# Nanobody variants against an alphaproteobacterial cysteine dioxygenase

Target, cysteine dioxygenase from Alphaproteobacteria (possibly a single domain): MTVTLESLADEIRTALTSDPGPGGKDTVCKIVSKALLDKEFVAAHLKDRADGEHPREVLFEDPDLGFCICGHVYAGSAHGEPHDHGSSWAIYGQATGETEMTDWKIVKQGSDAQPKLVEKERTYTLVPGDAHFYDVGDVHSPSREAPVKLIRIEGANLDEVQRSNIKAA

Starting nanobody, numbered sequentially along the chain: QVQLVESGGGLVQAGGTLKLSCAASGSTSSIKYMAWYRQAPGKQRELVASIDSFPMRSYADSVKGRFTISKDNAENTLYLRMNSLKPEDTAVYYCKAVTSISGINYDYWGQGTQVTVSS

Backbone model:
């Protein structure tokens, strides 16, 4: 059966409605992992981009729960600083290529005037089919040496969410 | 509704350094992605470096290790520090910003600043 944006959104909505806590997000990770193995779905929604095209596209926004399905396509290497998603959670679904992800632990809480200070905790690789949940406040940084395609599920549209001020210790 | 003004270009000897600036004004809170492009005579415009709101940074292979992109969010200014400049870096450099409003992306471009690297 071929995954569509509508069928994926329906499964996600059902999982989150059935369990709004971490168990529901674990279920969404399994749903996303299955969708990532659907080559037609990936090809339809994660098209190649020219160098310098903005990597992010909001593919779907749920009118009831506010979660988003987003596509991220990086045509070359890209390296992120440690960040969180502010008041939102996110799921990173690796569709093509590989992402080296680093998780960071908070060693000093911040304030409006002072950044959170973080130190590396662990590094791991997301390979095609992997889906990983990052809860509110989880700090991570992706690194990519080659082109990648991702599906992201975001608790809210991250273009509208203010991120925390974070600095590596 | 975003305006971009580049500055900092000029004539420099090979091996030299320049710092380009791109000041953004208008509806800057909607900017989610900024980039530097360049266009040499007779060539197509090409990406040099980019930074998004996470932030994620990207560089063209030809400039890795020599160029650094950064952004001052308080001043809404994008920078490109260019070290170890080569004659091949001679081009007009353009600033690009992408805004996202209600899930729709909009592109904005500056008018460009000339960088000339003499051998």
């Amino acid at each position: 059966m071929t995954v569509t944006l509508e069928s994926l959104a329906d499964e996600i909505r059902t999982a989150l409605t059935s369990d709004p806590g971490p168990g529901g997000k674990d279920t969404v990770c399994k749903i996303v992992s299955k969708a990532l193995l659907d080559k037609e779905f990936v090809a339809a929604h994660l098209k190649d981009r020219a160098d310098g095209e903005h990597p992010r596209e909001v593919l779907f926004e749920d009118p009831d729960l506010g979660f988003c399905i987003c596509g991220h396509v990086y045509a070359g290497s890209a390296h992120g600083e440690p960040h969180d998603h502010g008041s939102s959670w996110a799921i990173y679904g690796q569709a093509t290529g590989e992402t080296e992800m680093t998780d960071w632990k908070i060693v000093k809480q911040g304030s409006d005037a002072q950044p959170k200070l973080v130190e590396k905790e662990r590094t791991y690789t997301l390979v095609p089919g992997d889906a990983h949940f990052y809860d509110v406040g989880d700090v991570h940084s992706p690194s990519r040496e080659a082109p990648v395609k991702l599906i992201r599920i975001e608790g809210a549209n991250l273009d509208e969410v203010q991120r925390s001020n974070i600095k590596a210790a | 509704q975003v305006q971009l003004v580049e500055s900092g270009g000029g004539l420099v000897q090979a091996g030299g350094t320049l710092k380009l600036s791109c000041a953004a004004s208008g509806s800057t809170s909607s900017i989610k992605y900024m980039a530097w492009y360049r266009q040499a005579p007779g060539k197509q415009r090409e990406l040099v470096a980019s930074i998004d709101s996470f932030p994620m940074r990207s560089y063209a292979d030809s400039v890795k290790g020599r160029f650094t992109i950064s952004k001052d969010n308080a001043e809404n200014t994008l920078y490109l520090r260019m070290n170890s400049l080569k004659p091949e870096d001679t081009a007009v450099y353009y600033c690009k910003a992408v805004t996202s409003i209600s899930g729709i992306n909009y592109d904005y471009w500056g008018q460009g600043t000339q960088v000339t690297v003499s051998s």

All structures and changes in binding described here are computed predictions, and none has been checked by measurement.

## Y33->P and F54->V

The first parent is the starting nanobody. Its Y33, in CDR1, lies along the target's G52–P55 loop and hydrogen bonds to the G52 backbone. Its F54, in CDR2, rests against target H72, H83, R152, L158 and R163.

Computed binding drops sharply, and the variant cannot be placed reliably on the target. Losing both aromatic rings may remove too much contact, or proline may distort CDR1. The parent stays.

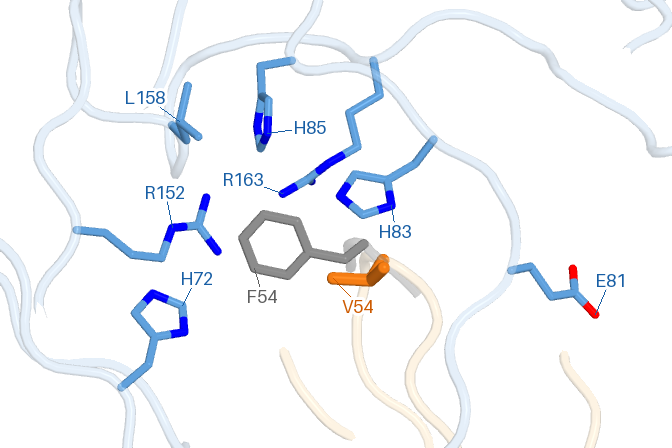
F54->V near target H72, H83, R152, L158 and R163, with the old side chain gray, the new one orange and target residues blue. In every panel, a dashed line is a polar contact in that particular model; the text counts only contacts that most of the models share.

## P55->F and V98->Y

Binder P55, in CDR2, touches target E81 and shares a backbone hydrogen bond with it. V98, in CDR3, leans on target H54.

This variant comes out far behind in the prediction and is dropped. Its position on the target is uncertain. Proline may hold CDR2 in shape, or either new ring may be too bulky.

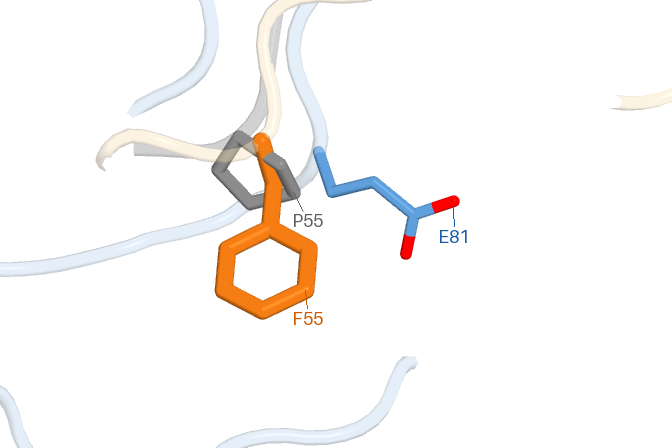
P55->F beside target E81.

## S58->T and S100->Y

The binder's S58, in CDR2, hydrogen bonds to the backbone of target S77. S100, in CDR3, touches and hydrogen bonds to target D159.

Computed binding goes down, so the parent is kept. T58 now meets target A78, while Y100 contacts target V58 and D159 and hydrogen bonds to N157. Both serine bonds are gone, as are those from binder Y33 and N105 to the target backbone. The larger side chains may nudge neighboring residues out of place.

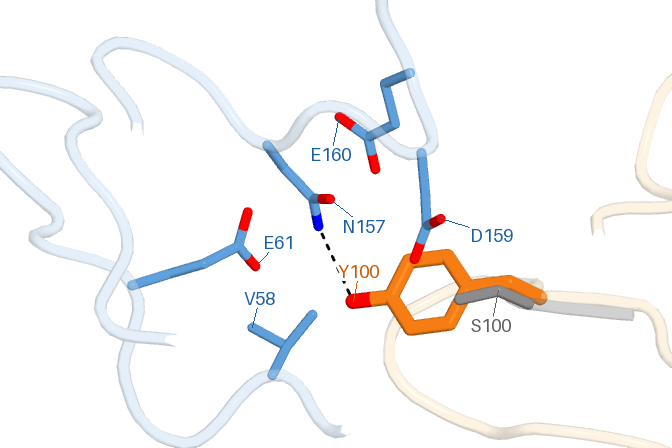
S100->Y among target V58, N157 and D159.

## S102->L and N105->S

Both replacements fall in CDR3. Binder S102 has no lasting contact with the target, whereas N105 hydrogen bonds to the backbone of target R56.

The pair comes out behind in the prediction and is set aside. Neither new residue holds a contact, and binder S100 loses its bond to target D159. A new salt bridge from framework K64 to target E145 apparently does not compensate for a looser CDR3.

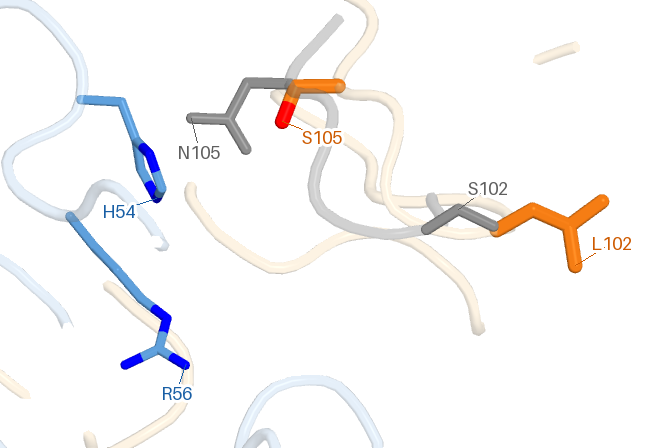
N105->S and S102->L, with target H54 and R56.

## M56->L and R57->S

In CDR2, binder M56 nestles among target Y74, A78, H79, G80 and P142. Its neighbor R57 pairs backbone to backbone with target H79 and forms a salt bridge with E81.

Predicted binding falls steeply, with no dependable bound arrangement, and the parent remains. Branched leucine may fit poorly where flexible methionine sits, though the change at 57 could also be responsible.

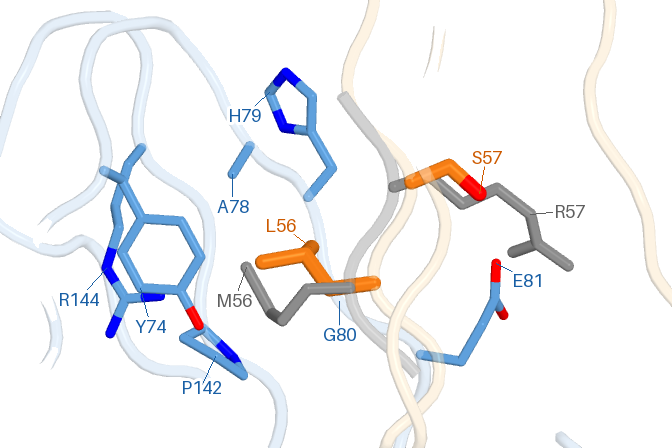
M56->L and R57->S laid onto the parent's pose, near target Y74, H79, E81 and P142.

## Y33->L and I104->T

Binder Y33 covers the target's G52–P55 loop and bonds to its backbone. I104, in CDR3, makes no persistent contact.

The variant comes out ahead in the prediction and becomes the parent. L33 touches only target G52, and T104 stays clear of the target. Binder K32 moves from target D159 to H54, N105 also reaches H54, and binder D52 gains a hydrogen bond to target Y74, while framework Y37 loses its bond to G52. A smaller residue at 33 may let the surfaces settle differently, but the two replacements share the credit.

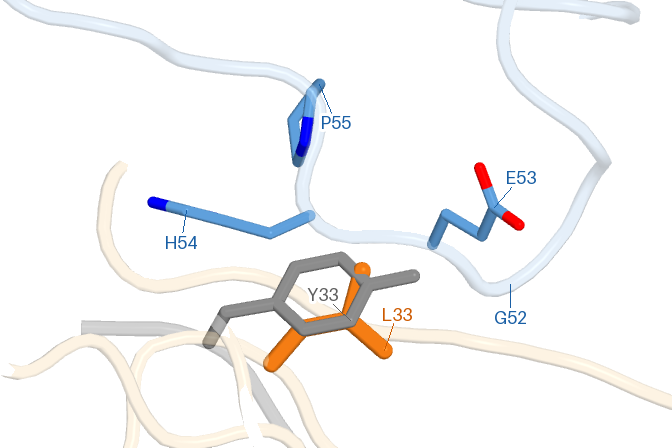
Y33->L against target G52, E53, H54 and P55.

## M56->Q

This replacement puts a polar side chain of similar length in place of binder M56, which sits among target Y74, A78, H79, G80 and P142.

Computed binding goes down by a large margin, and methionine stays. Q56 hydrogen bonds to target Y74 and R144 but keeps close contact only with Y74, and binder D52 loses its bond to that tyrosine. Nonpolar filling seems to be worth more here than added hydrogen bonds.

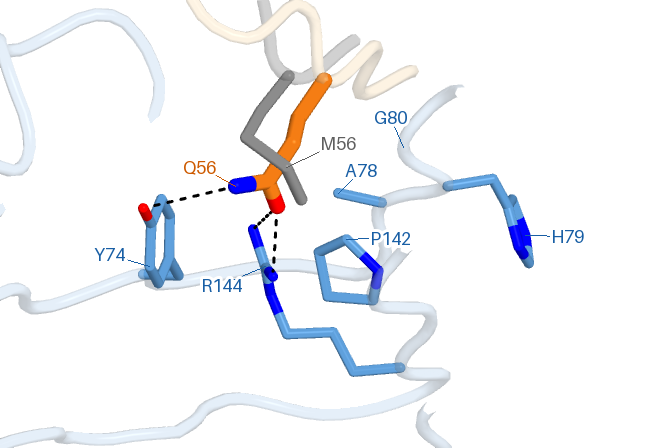
M56->Q among target Y74, A78, H79, G80, P142 and R144.

## F54->Y

In the current parent, binder F54 lies against target R56, H72 and R163. Tyrosine adds a hydroxyl to its ring.

The prediction puts this variant behind, so it is not kept. Y54 still touches the arginines but leaves H72, and the bond from binder D52 to target Y74 disappears. The hydroxyl finds no evident partner and may displace the ring.

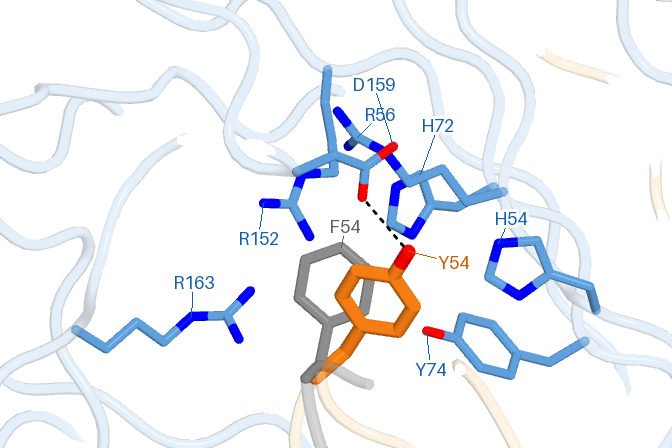
F54->Y near target R56, H72 and R163.

## R57->T

Binder R57 contributes a backbone hydrogen bond to target H79 and a salt bridge to E81.

Computed binding holds about level, and the parent keeps its arginine. T57 preserves the backbone pairing and adds another hydrogen bond to the H79 backbone. Either this offsets the lost salt bridge, or the bridge contributes little.

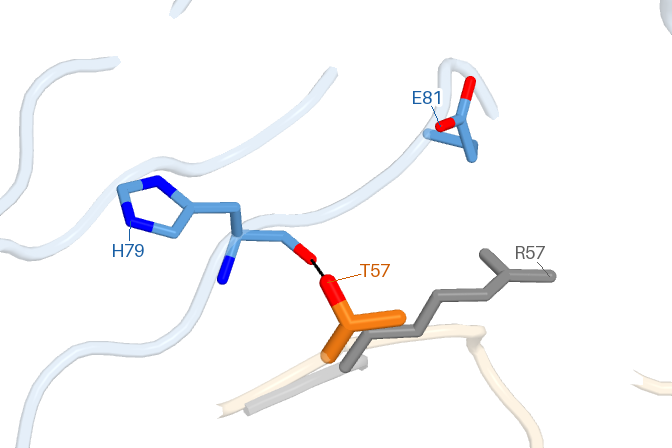
R57->T beside target H79 and E81.

## L33->E and S53->L

Binder L33 rests on target G52, and S53, in CDR2, only grazes target R163.

Predicted binding goes far down, and no trustworthy placement emerges. Glutamate brings negative charge toward a target loop containing D51 and E53, and leucine may crowd CDR2. Either could explain the result, and neither is kept.

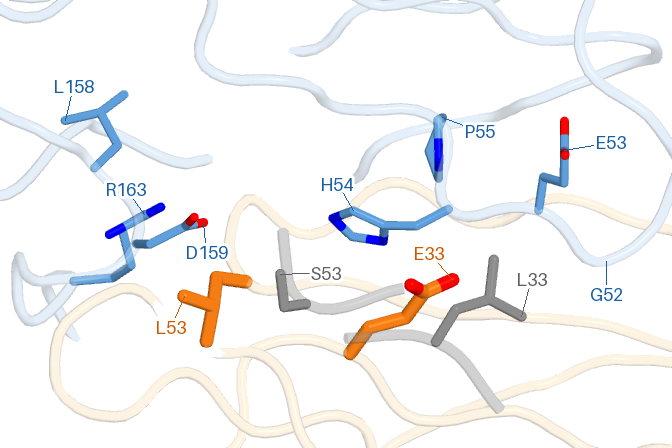
L33->E and S53->L, with the target's G52–P55 loop and R163.

## S53->N and S100->R

Both binder serines now make only glancing contact, S53 with target R163 and S100 with target H54.

Together the replacements come out far behind in the prediction and are discarded. N53 still just brushes R163, and R100 skims target H54, R56 and E57. Meanwhile binder L33, D52 and N105 lose their contacts with target G52, Y74 and H54, respectively. The extra bulk seems to disturb the fit without adding a firm interaction.

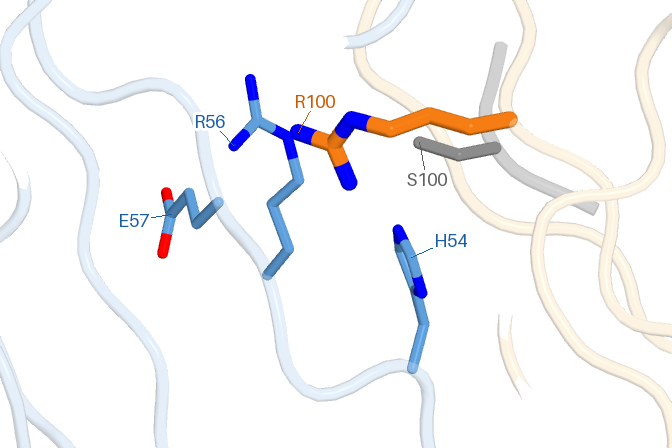
S100->R near target H54, R56 and E57.

## L33->D

Binder L33, which touches target G52, is exchanged for an acidic residue of similar shape.

Computed binding declines steeply, and leucine stays. D33 touches and hydrogen bonds to target H54, but the G52 contact goes, and binder N105 loses its hold on H54. As with the glutamate variant, a negative charge may be unwelcome beside this acidic loop, where partly burying it would be costly.

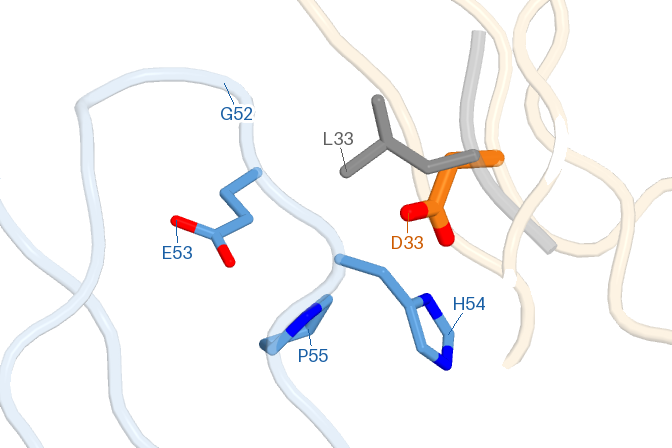
L33->D beside target G52, E53, H54 and P55.

## F54->D

Aspartate replaces the binder ring that rests against target R56, H72 and R163.

Computed binding goes up, and this variant is the new parent. D54 forms salt bridges with target R152 and R163, and its backbone hydrogen bonds to R163. Binder M56 gains contact with target R144, while framework Y37 loses a bond to the target D51 backbone. This arginine-rich patch appears to prefer an opposite charge to a ring, something neither valine nor tyrosine offers.

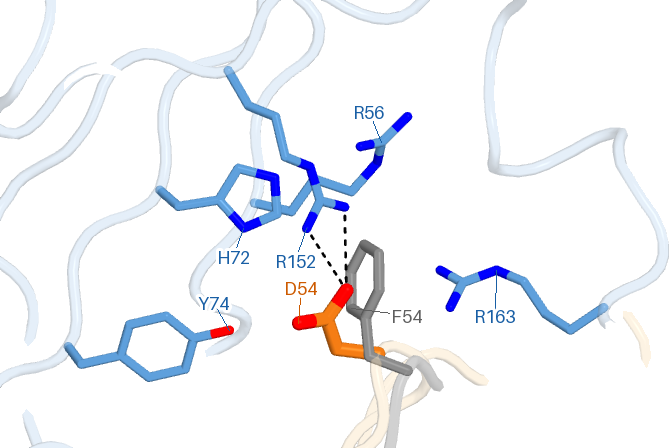
F54->D near target R56, H72, R152 and R163.

## S58->G and G103->N

Binder S58 hydrogen bonds to the backbone of target S77, while G103, in CDR3, has no regular partner.

The variant comes out ahead in the prediction and takes over as parent. G58 only brushes target S77 and A78, but the backbone of binder Y59 now bonds to S77, and K64 forms a salt bridge with target E145. N103 lies against target E57 and hydrogen bonds to the V58 backbone. The contacts from binder D52 to target Y74 and from M56 to R144 are lost. Glycine may allow a closer approach while asparagine anchors CDR3, though their effects cannot be separated.

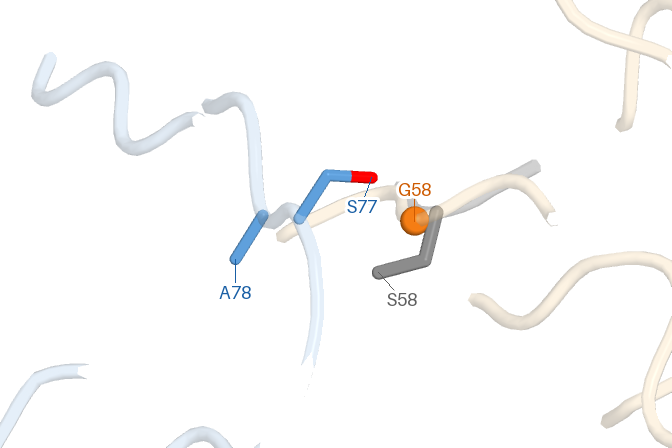
S58->G beside target S77 and A78.

## S100->R

Arginine is tried again, this time alone, in place of the binder serine that grazes target H54.

Computed binding goes down, and the parent stands. R100 contacts target H54, R56 and D159, bonding to the R56 backbone and forming a salt bridge with D159. Binder K32 also gains contact with D159. However, R100 sits near the positive charge of target R56, binder L33 shifts from target G52 to H54, and Y59 loses its bond to S77. Repulsion and a shifted fit may outweigh the gains.

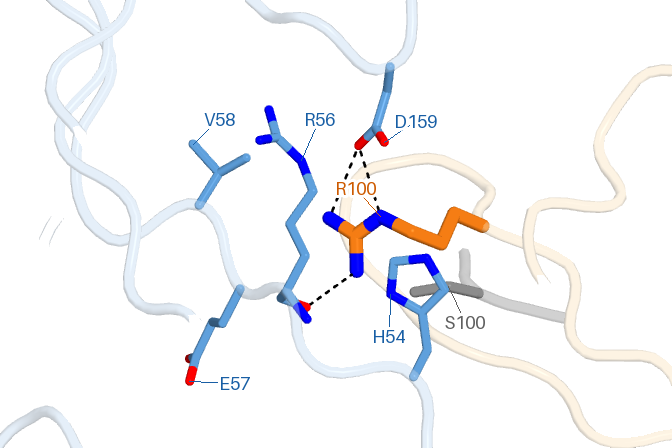
S100->R among target H54, R56 and D159.

## The final design

The best design carries Y33->L, F54->D, S58->G, G103->N and I104->T. It comes out far ahead of the starting nanobody in the prediction, with a confidently modelled interface.

Final sequence: QVQLVESGGGLVQAGGTLKLSCAASGSTSSIKLMAWYRQAPGKQRELVASIDSDPMRGYADSVKGRFTISKDNAENTLYLRMNSLKPEDTAVYYCKAVTSISNTNYDYWGQGTQVTVSS

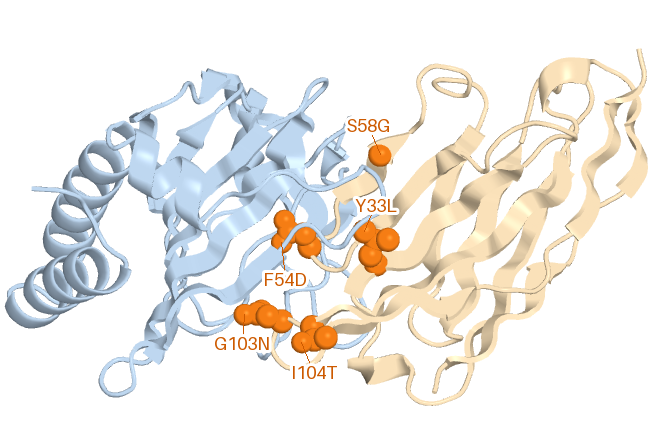
The final complex, with the target pale blue, the binder pale orange and the side chains that differ from the start as orange spheres.

## What this target wants from a binder

The predictions favor an interface centered on CDR2, with aspartate at binder position 54 facing target R152 and R163, and methionine at 56 filling the site around target Y74 and P142. Binder positions 57 and 59 bond through their backbones to target H79 and S77, and either arginine or threonine serves at 57.

Around this core, they favor leucine at 33, which joins binder L47 and K96 at target G52, and glycine at 58 together with asparagine at 103. Binder K32 and K64 supply positive charges opposite target D159 and E145.

The predictions disfavor an acid at binder position 33, tyrosine at 54, glutamine at 56 and arginine at 100. Larger residues at 53, 55 and 98, and tyrosine at 100, also fare poorly, though only as parts of pairs. A new hydrogen bond or salt bridge is a doubtful gain when it displaces contacts that already fit.